The target was a DUF3227 domain-containing protein from a Candidatus Bathyarchaeota archaeon: MSETDFKSSIMKCIDSGLDVLGDVSKQVVYSYLAQNQLSKEMIPDEPWKFTETLKSLFGRGEEVLEKTIVTELKRTFNITSGGGMLVEILAAVRLRKGSVGQGREIHGLTRKSRGSVGVS

The starting binder was a nanobody (VHH): QVQLQESGGGLVQPGGSLRLSCSASGSIDWGIFVGWYRQALGKQRELVANIFIRGNLLYIDSVKGRFTISRDNAKNMVYLQMNSLKPEDTAVYFCNALGFWGDGEWYFDFYWGQGTQVTVSS

A model of the two together, with the target as the first chain:
Amino acid sequence: MSETDFKSSIMKCIDSGLDVLGDVSKQVVYSYLAQNQLSKEMIPDEPWKFTETLKSLFGRGEEVLEKTIVTELKRTFNITSGGGMLVEILAAVRLRKGSVGQGREIHGLTRKSRGSVGVS
Amino acid sequence: QVQLQESGGGLVQPGGSLRLSCSASGSIDWGIFVGWYRQALGKQRELVANIFIRGNLLYIDSVKGRFTISRDNAKNMVYLQMNSLKPEDTAVYFCNALGFWGDGEWYFDFYWGQGTQVTVSS
């Protein structure tokens, strides 16, 4: 998978996870992020900024958003680990960017190797 | 279950001011997002301003410096102070809110008001 395809897949998962807000609220979130110098294409490269911004906007509700996004990421990338927090998964994408021989396991993130029709 | 009610619309001359109010009924965790949208005749509804539960603000460029959104959580009220009004601000203004609910499984729910007409004309 190319790095561009990988980041596009990450953004698709984020967008799908935000669907719990409904279209109108999802666009408000994206508008806010853009006005704070975090456009959609930058989100995979700025995992801590994304997660901290969501926390500032949603308070308690951010946990629900993380859960939905992590669910999409685990399904899409076949991740079976329970330790893959959103910020850790997004940081793993950033660390893999452009690397050769950098396929090391990132703490708390493990790729799923089974081909199950798993609903986590 | 939650009903939003706008008030404060009307007819005003260019350069004038209006204050819109949005009240919420019901016993509810008052809006994580509360915002104002407007729809001019023949146009799509557009965001005007939004205030988040922790006070972060969002305005579209055309209203920055002229409009101020604020909230009073104790009264379940959100306000839109509109100053230096222009004819292009003429629209039906809608309040909306994104609520956050749950008893074991938290979820979001979204509410619209009925709208209030703002007309800026000489």
């Amino acid at each position: 998978m190319s790095e561009t395809d990988f980041k596009s897949s990450i953004m698709k998962c984020i967008d799908s996870g935000l669907d719990v807000l409904g279209d109108v609220s999802k666009q408000v979130v994206y508008s806010y992020l853009a006005q704070n110098q975090l456009s959609k294409e930058m989100i995979p490269d700025e995992p801590w900024k994304f997660t901290e911004t969501l926390k500032s906007l949603f308070g308690r509700g951010e946990e629900v958003l993380e859960k939905t996004i992590v669910t999409e990421l685990k399904r899409t990338f076949n991740i079976t680990s329970g330790g893959g927090m959103l910020v850790e998964i997004l940081a793993a994408v950033r660390l893999r960017k452009g690397s050769v021989g950098q396929g090391r396991e990132i703490h708390g993130l493990t790729r799923k190797s089974r081909g199950s029709v798993g609903v986590s | 279950q939650v009903q939003l009610q706008e008030s404060g619309g009307g007819l005003v001359q260019p350069g004038g001011s209006l204050r819109l109010s949005c009240s919420a009924s019901g016993s509810i965790d008052w809006g994580i997002f509360v915002g104002w949208y407007r729809q001019a005749l023949g146009k799509q509804r557009e965001l005007v301003a939004n205030i988040f539960i922790r006070g972060n603000l969002l305005y579209i460029d055309s209203v920055k410096g002229r409009f101020t959104i604020s909230r009073d959580n104790a009264k379940n009220m959100v306000y839109l102070q509109m100053n230096s009004l222009k004819p292009e601000d003429t629209a039906v203004y809608f309040c909306n809110a994104l609520g956050f609910w749950g008893d074991g499984e938290w979820y979001f729910d979204f509410y619209w008001g009925q709208g209030t007409q703002v007309t800026v004309s000489s």

The site comprised target V20–Q35 and K55–V64, mostly helical stretches rich in nonpolar side chains, with a loop at F58–G61. The nanobody, numbered sequentially along its chain, met it with all three CDRs and part of the framework. All structures and effects on binding described here were computed, and none was measured in a laboratory.

The first mutant, F33->L in CDR1, was predicted to be beneficial. Phenylalanine had touched target S25, V28, V29 and F58, whereas leucine reached only S25 and V28. Meanwhile binder F52 gained target F58, binder L58 gained V28, and F110 gained G22, suggesting that a smaller side chain let its neighbours settle closer. This mutant became the current lead.

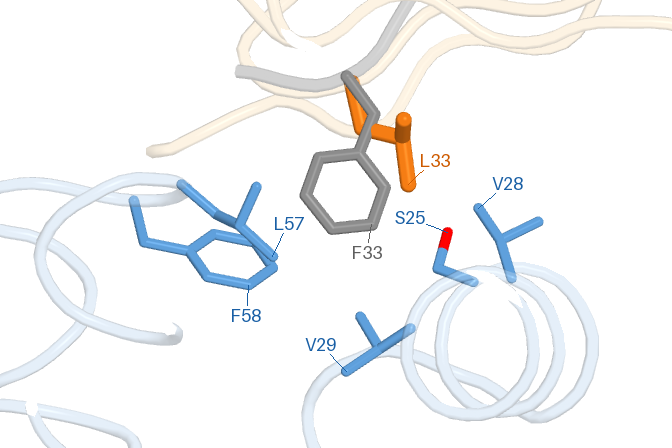
F33->L near target S25, V28, V29 and F58, with the old side chain gray, the new one orange and target residues blue. Throughout, dashed lines are the polar contacts of just the one model drawn; the text counts only contacts that most of the models share.

L33->I + I53->V + Y107->P, one mutation in each CDR, was predicted to bind more tightly and was carried forward. Residue 33 exchanged target S25 and V28 for F58. V53 also rested on F58, where isoleucine had merely grazed target L57, and P107 met target V64, which tyrosine had not steadily reached. Compact nonpolar side chains seemed to suit these hydrophobic surfaces, although no single mutation could be credited.

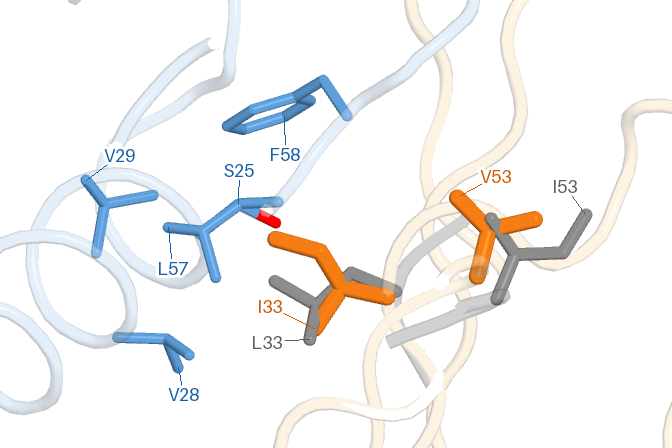
L33->I and I53->V beside target V28, L57 and F58.

F110->N in CDR3 was predicted to be advantageous. The ring had lain against target L21 and G22, while asparagine formed hydrogen bonds to the L21 backbone and to S25. Its amide probably satisfied polar groups that phenylalanine could only cover. Framework L47 also regained target V28, and the mutant became the current lead.

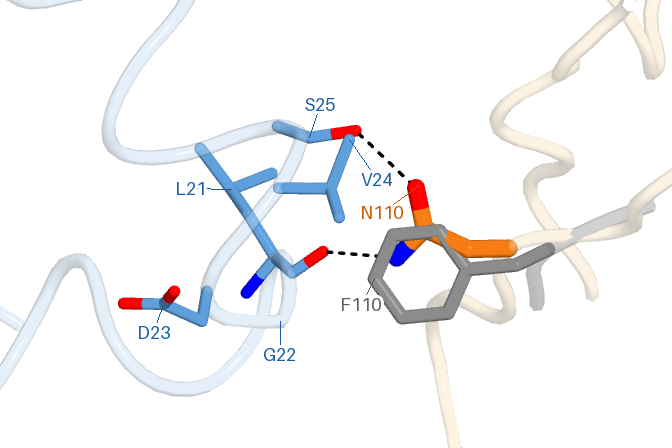
F110->N with target L21, G22 and S25.

V34->M + F100->I + F108->V was predicted to be strongly deleterious. CDR1 residue 34 made no steady target contact in either form. In CDR3, I100 lost the hold of phenylalanine on target R60, G61 and V64, and V108 only brushed target V20, where F108 had covered V20, L21 and G61. The salt bridge from binder D29 to R60 also disappeared. The smaller side chains probably could not fill the space of two rings, and the current lead was kept.

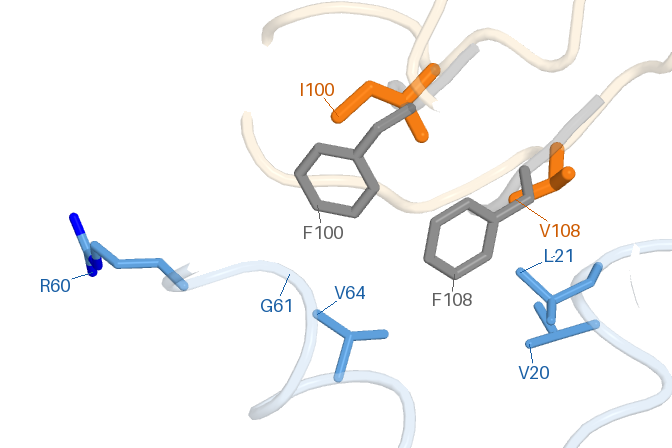
F108->V and F100->I near target V20, L21, R60, G61 and V64.

On its own, F100->T was predicted to weaken binding and was discarded. Threonine made no steady contact with target R60, G61 or V64, and the D29 salt bridge was again lost. This suggested that a broad ring was needed to span the exposed glycine backbone and adjacent side chains.

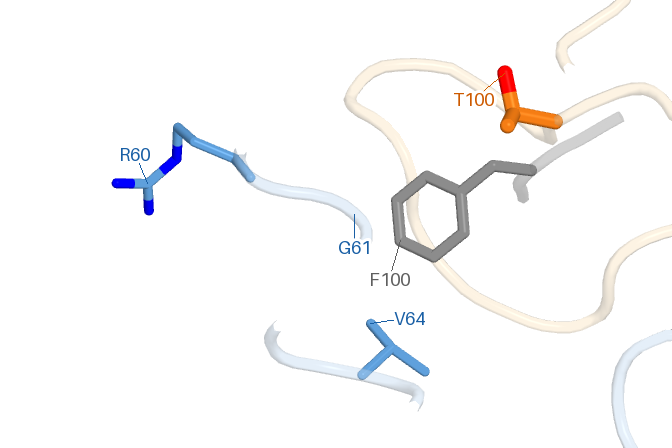
F100->T facing target R60, G61 and V64.

Much weaker binding was predicted for R54->G + L58->Y + F100->I. In CDR2, arginine had lain along target S56, L57 and F58 and hydrogen-bonded to the S56 backbone; glycine offered only a backbone hydrogen bond to L57. Tyrosine at binder position 58 kept target V28 and S31 but lost Y32 and Q35, and I100 again lacked a steady partner. With losses at all three positions, the cause could not be isolated, and the mutant was dropped.

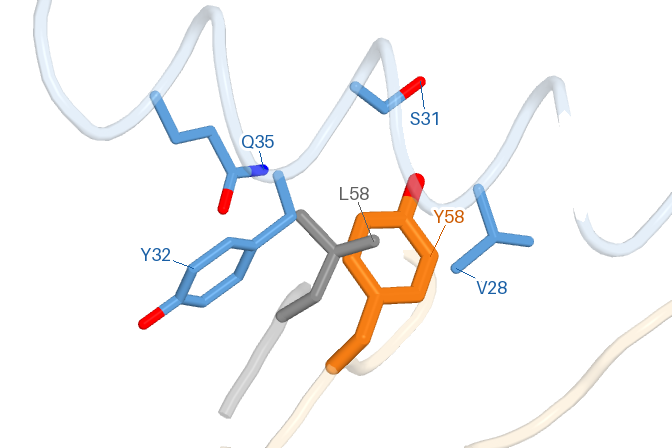
L58->Y with target V28, S31, Y32 and Q35.

W30->D + L58->Y + F100->I was predicted to be severely damaging and was not retained. CDR1 residue 30 had no steady target contact before or after. Here I100 kept target G61 and V64, though not R60, while binder Y58 touched only V28. Tyrosine had twice covered less of this helix than leucine, perhaps because its rigid ring fitted poorly, but both mutants also lacked F100.

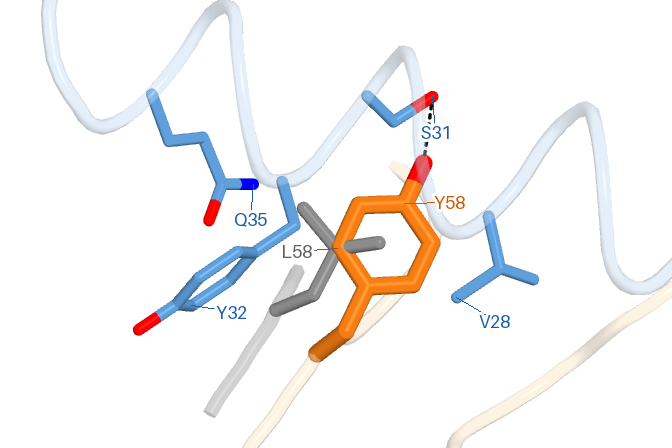
L58->Y alongside target V28, S31, Y32 and Q35.

The CDR2 mutant V53->W + N56->H + L58->Q was predicted to bind far more weakly, leaving the current lead unchanged. The original residues had engaged target F58, Y32, L57 and the V28–Q35 helix face, including a hydrogen bond from N56 to Y32. No reliable binding pose emerged, so crowding by tryptophan or lost nonpolar packing at glutamine remained conjecture.

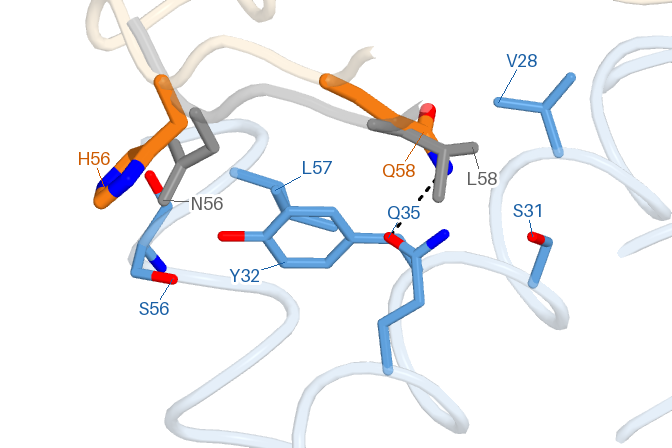
L58->Q and N56->H near target V28, Y32, Q35 and L57.

N56->V alone was predicted to be highly deleterious and was rejected. Valine still lay against target Y32 and L57 but could not hydrogen-bond to the tyrosine. Further away, D29 and F100 lost target R60, and P107 lost V64. The polar bond may therefore have helped position the whole nanobody.

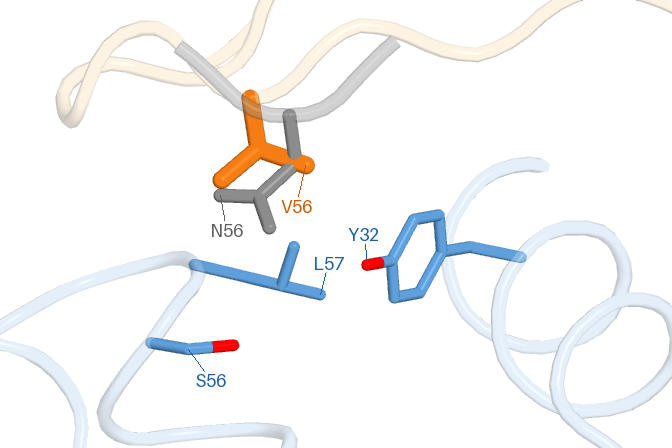
N56->V next to target Y32 and L57.

For I32->G in CDR1, the predicted effect was damaging, and the current lead stood. Isoleucine had leaned on target F58, which glycine scarcely reached, and the contacts of D29 and F100 with R60 also vanished. Removing the side chain probably both reduced hydrophobic burial and loosened the loop.

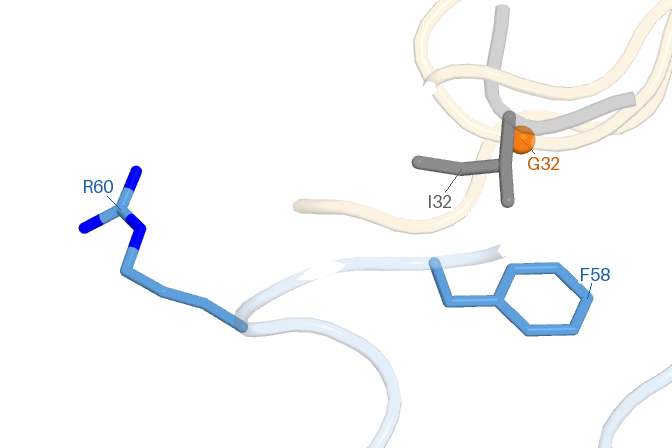
I32->G near target F58 and R60.

D29->Y, also in CDR1, was predicted to bind more weakly and was set aside. Aspartate had paired with the positive charge of target R60, whereas neutral tyrosine found no steady partner. F100 also slipped off R60 and G61, suggesting that the charge pair helped hold this edge of the interface.

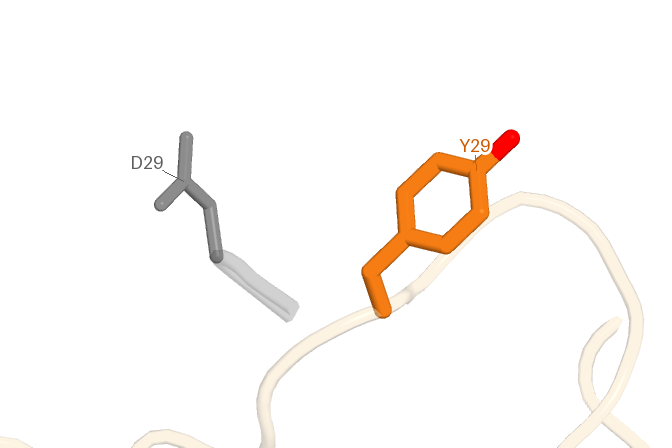
D29->Y with the old binder laid onto the new pose and no target residue close enough to draw.

F52->D + R54->F + P107->I was predicted to be very deleterious and was abandoned. In the current lead, F52 covered target V28, Y32 and L57, R54 followed S56–F58, and P107 touched V64. The mutant could not be placed with confidence. Burying a charge against the nonpolar partners of F52 was a plausible cause, but was not tested separately.

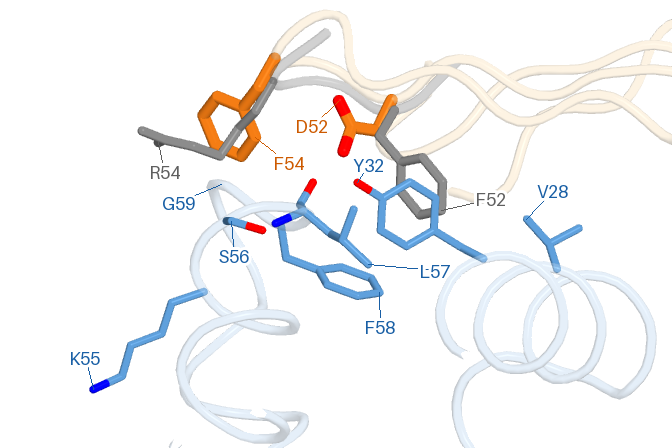
R54->F and F52->D laid onto the earlier pose, near target V28, Y32, S56, L57 and F58.

Weaker binding was predicted for D29->E + I33->T + R54->G, which was not adopted. Glutamate preserved the salt bridge to target R60. Threonine, however, lost target V28 and hardly reached F58, and glycine again replaced the arginine contacts with a backbone bond to L57. Reduced packing around F58 seemed the likelier cause, although the contributions could not be separated.

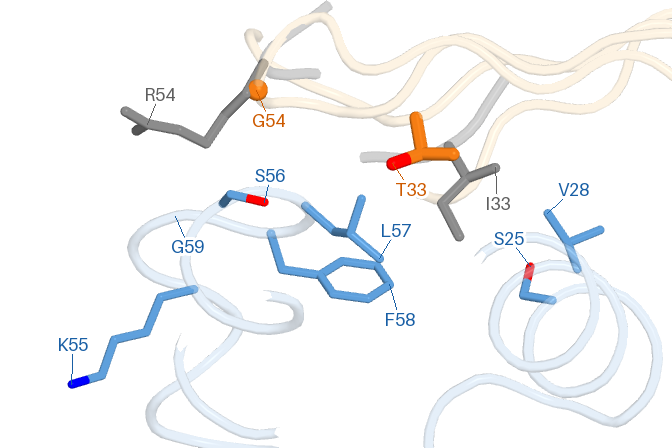
R54->G and I33->T with target V28, S56, L57 and F58.

L98->K in CDR3 was predicted to be strongly damaging and was discarded. Leucine had sat against target L21 and S25, and the lysine mutant yielded no dependable pose. A charged group was probably ill suited to this largely nonpolar spot.

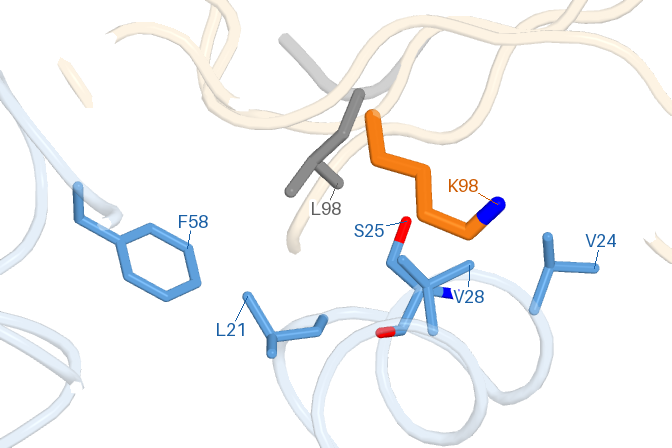
L98->K laid onto the earlier pose, near target L21, V24, S25 and F58.

L98->M was predicted to bind much more weakly, so the current lead was retained. Methionine kept target L21 and S25, and its own contacts did not explain the result. Elsewhere, the D29 salt bridge broke and binder I33 and L47 lost target V28. Taken with lysine, this suggested that the branched shape of leucine mattered beyond its hydrophobicity.

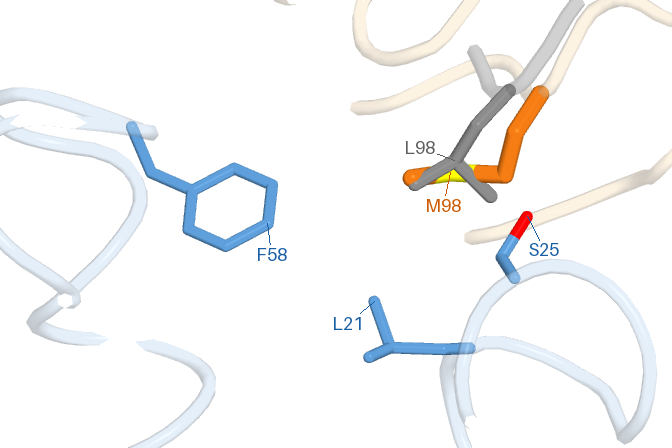
L98->M beside target L21, S25 and F58.

The best design overall carried F33->I + I53->V + Y107->P + F110->N and was predicted to bind far more tightly than the start, with a confidently modelled interface: QVQLQESGGGLVQPGGSLRLSCSASGSIDWGIIVGWYRQALGKQRELVANIFVRGNLLYIDSVKGRFTISRDNAKNMVYLQMNSLKPEDTAVYFCNALGFWGDGEWPFDNYWGQGTQVTVSS

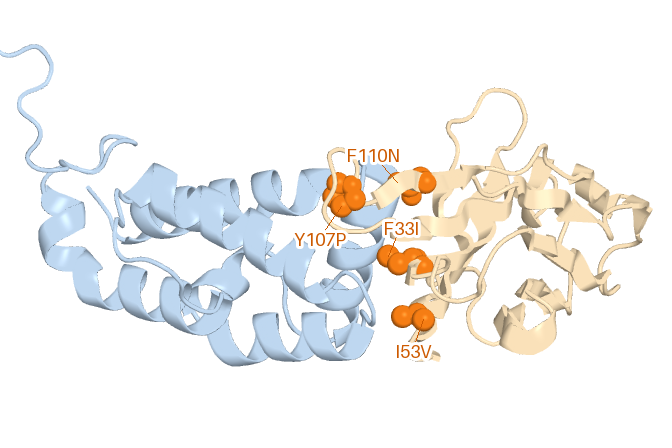
The final complex, with the target pale blue, the binder pale orange and side chains that differ from the start as orange spheres.

For this target, the predictions favored compact aliphatic residues at binder positions 32, 33 and 53 around target F58, leucine at 98 against L21 and S25, and phenylalanine at 100 across R60, G61 and V64. Binder F52, R54, L58, P107 and F108 completed the packing, although they were varied only in combinations. The favored polar anchors were an acid at binder position 29 for target R60, asparagine at 56 for Y32, and asparagine at 110 for S25 and the L21 backbone. The predictions argued against shrinking binder residues 32 or 100, placing a charge or even methionine at 98, and trading those polar anchors for hydrophobic bulk.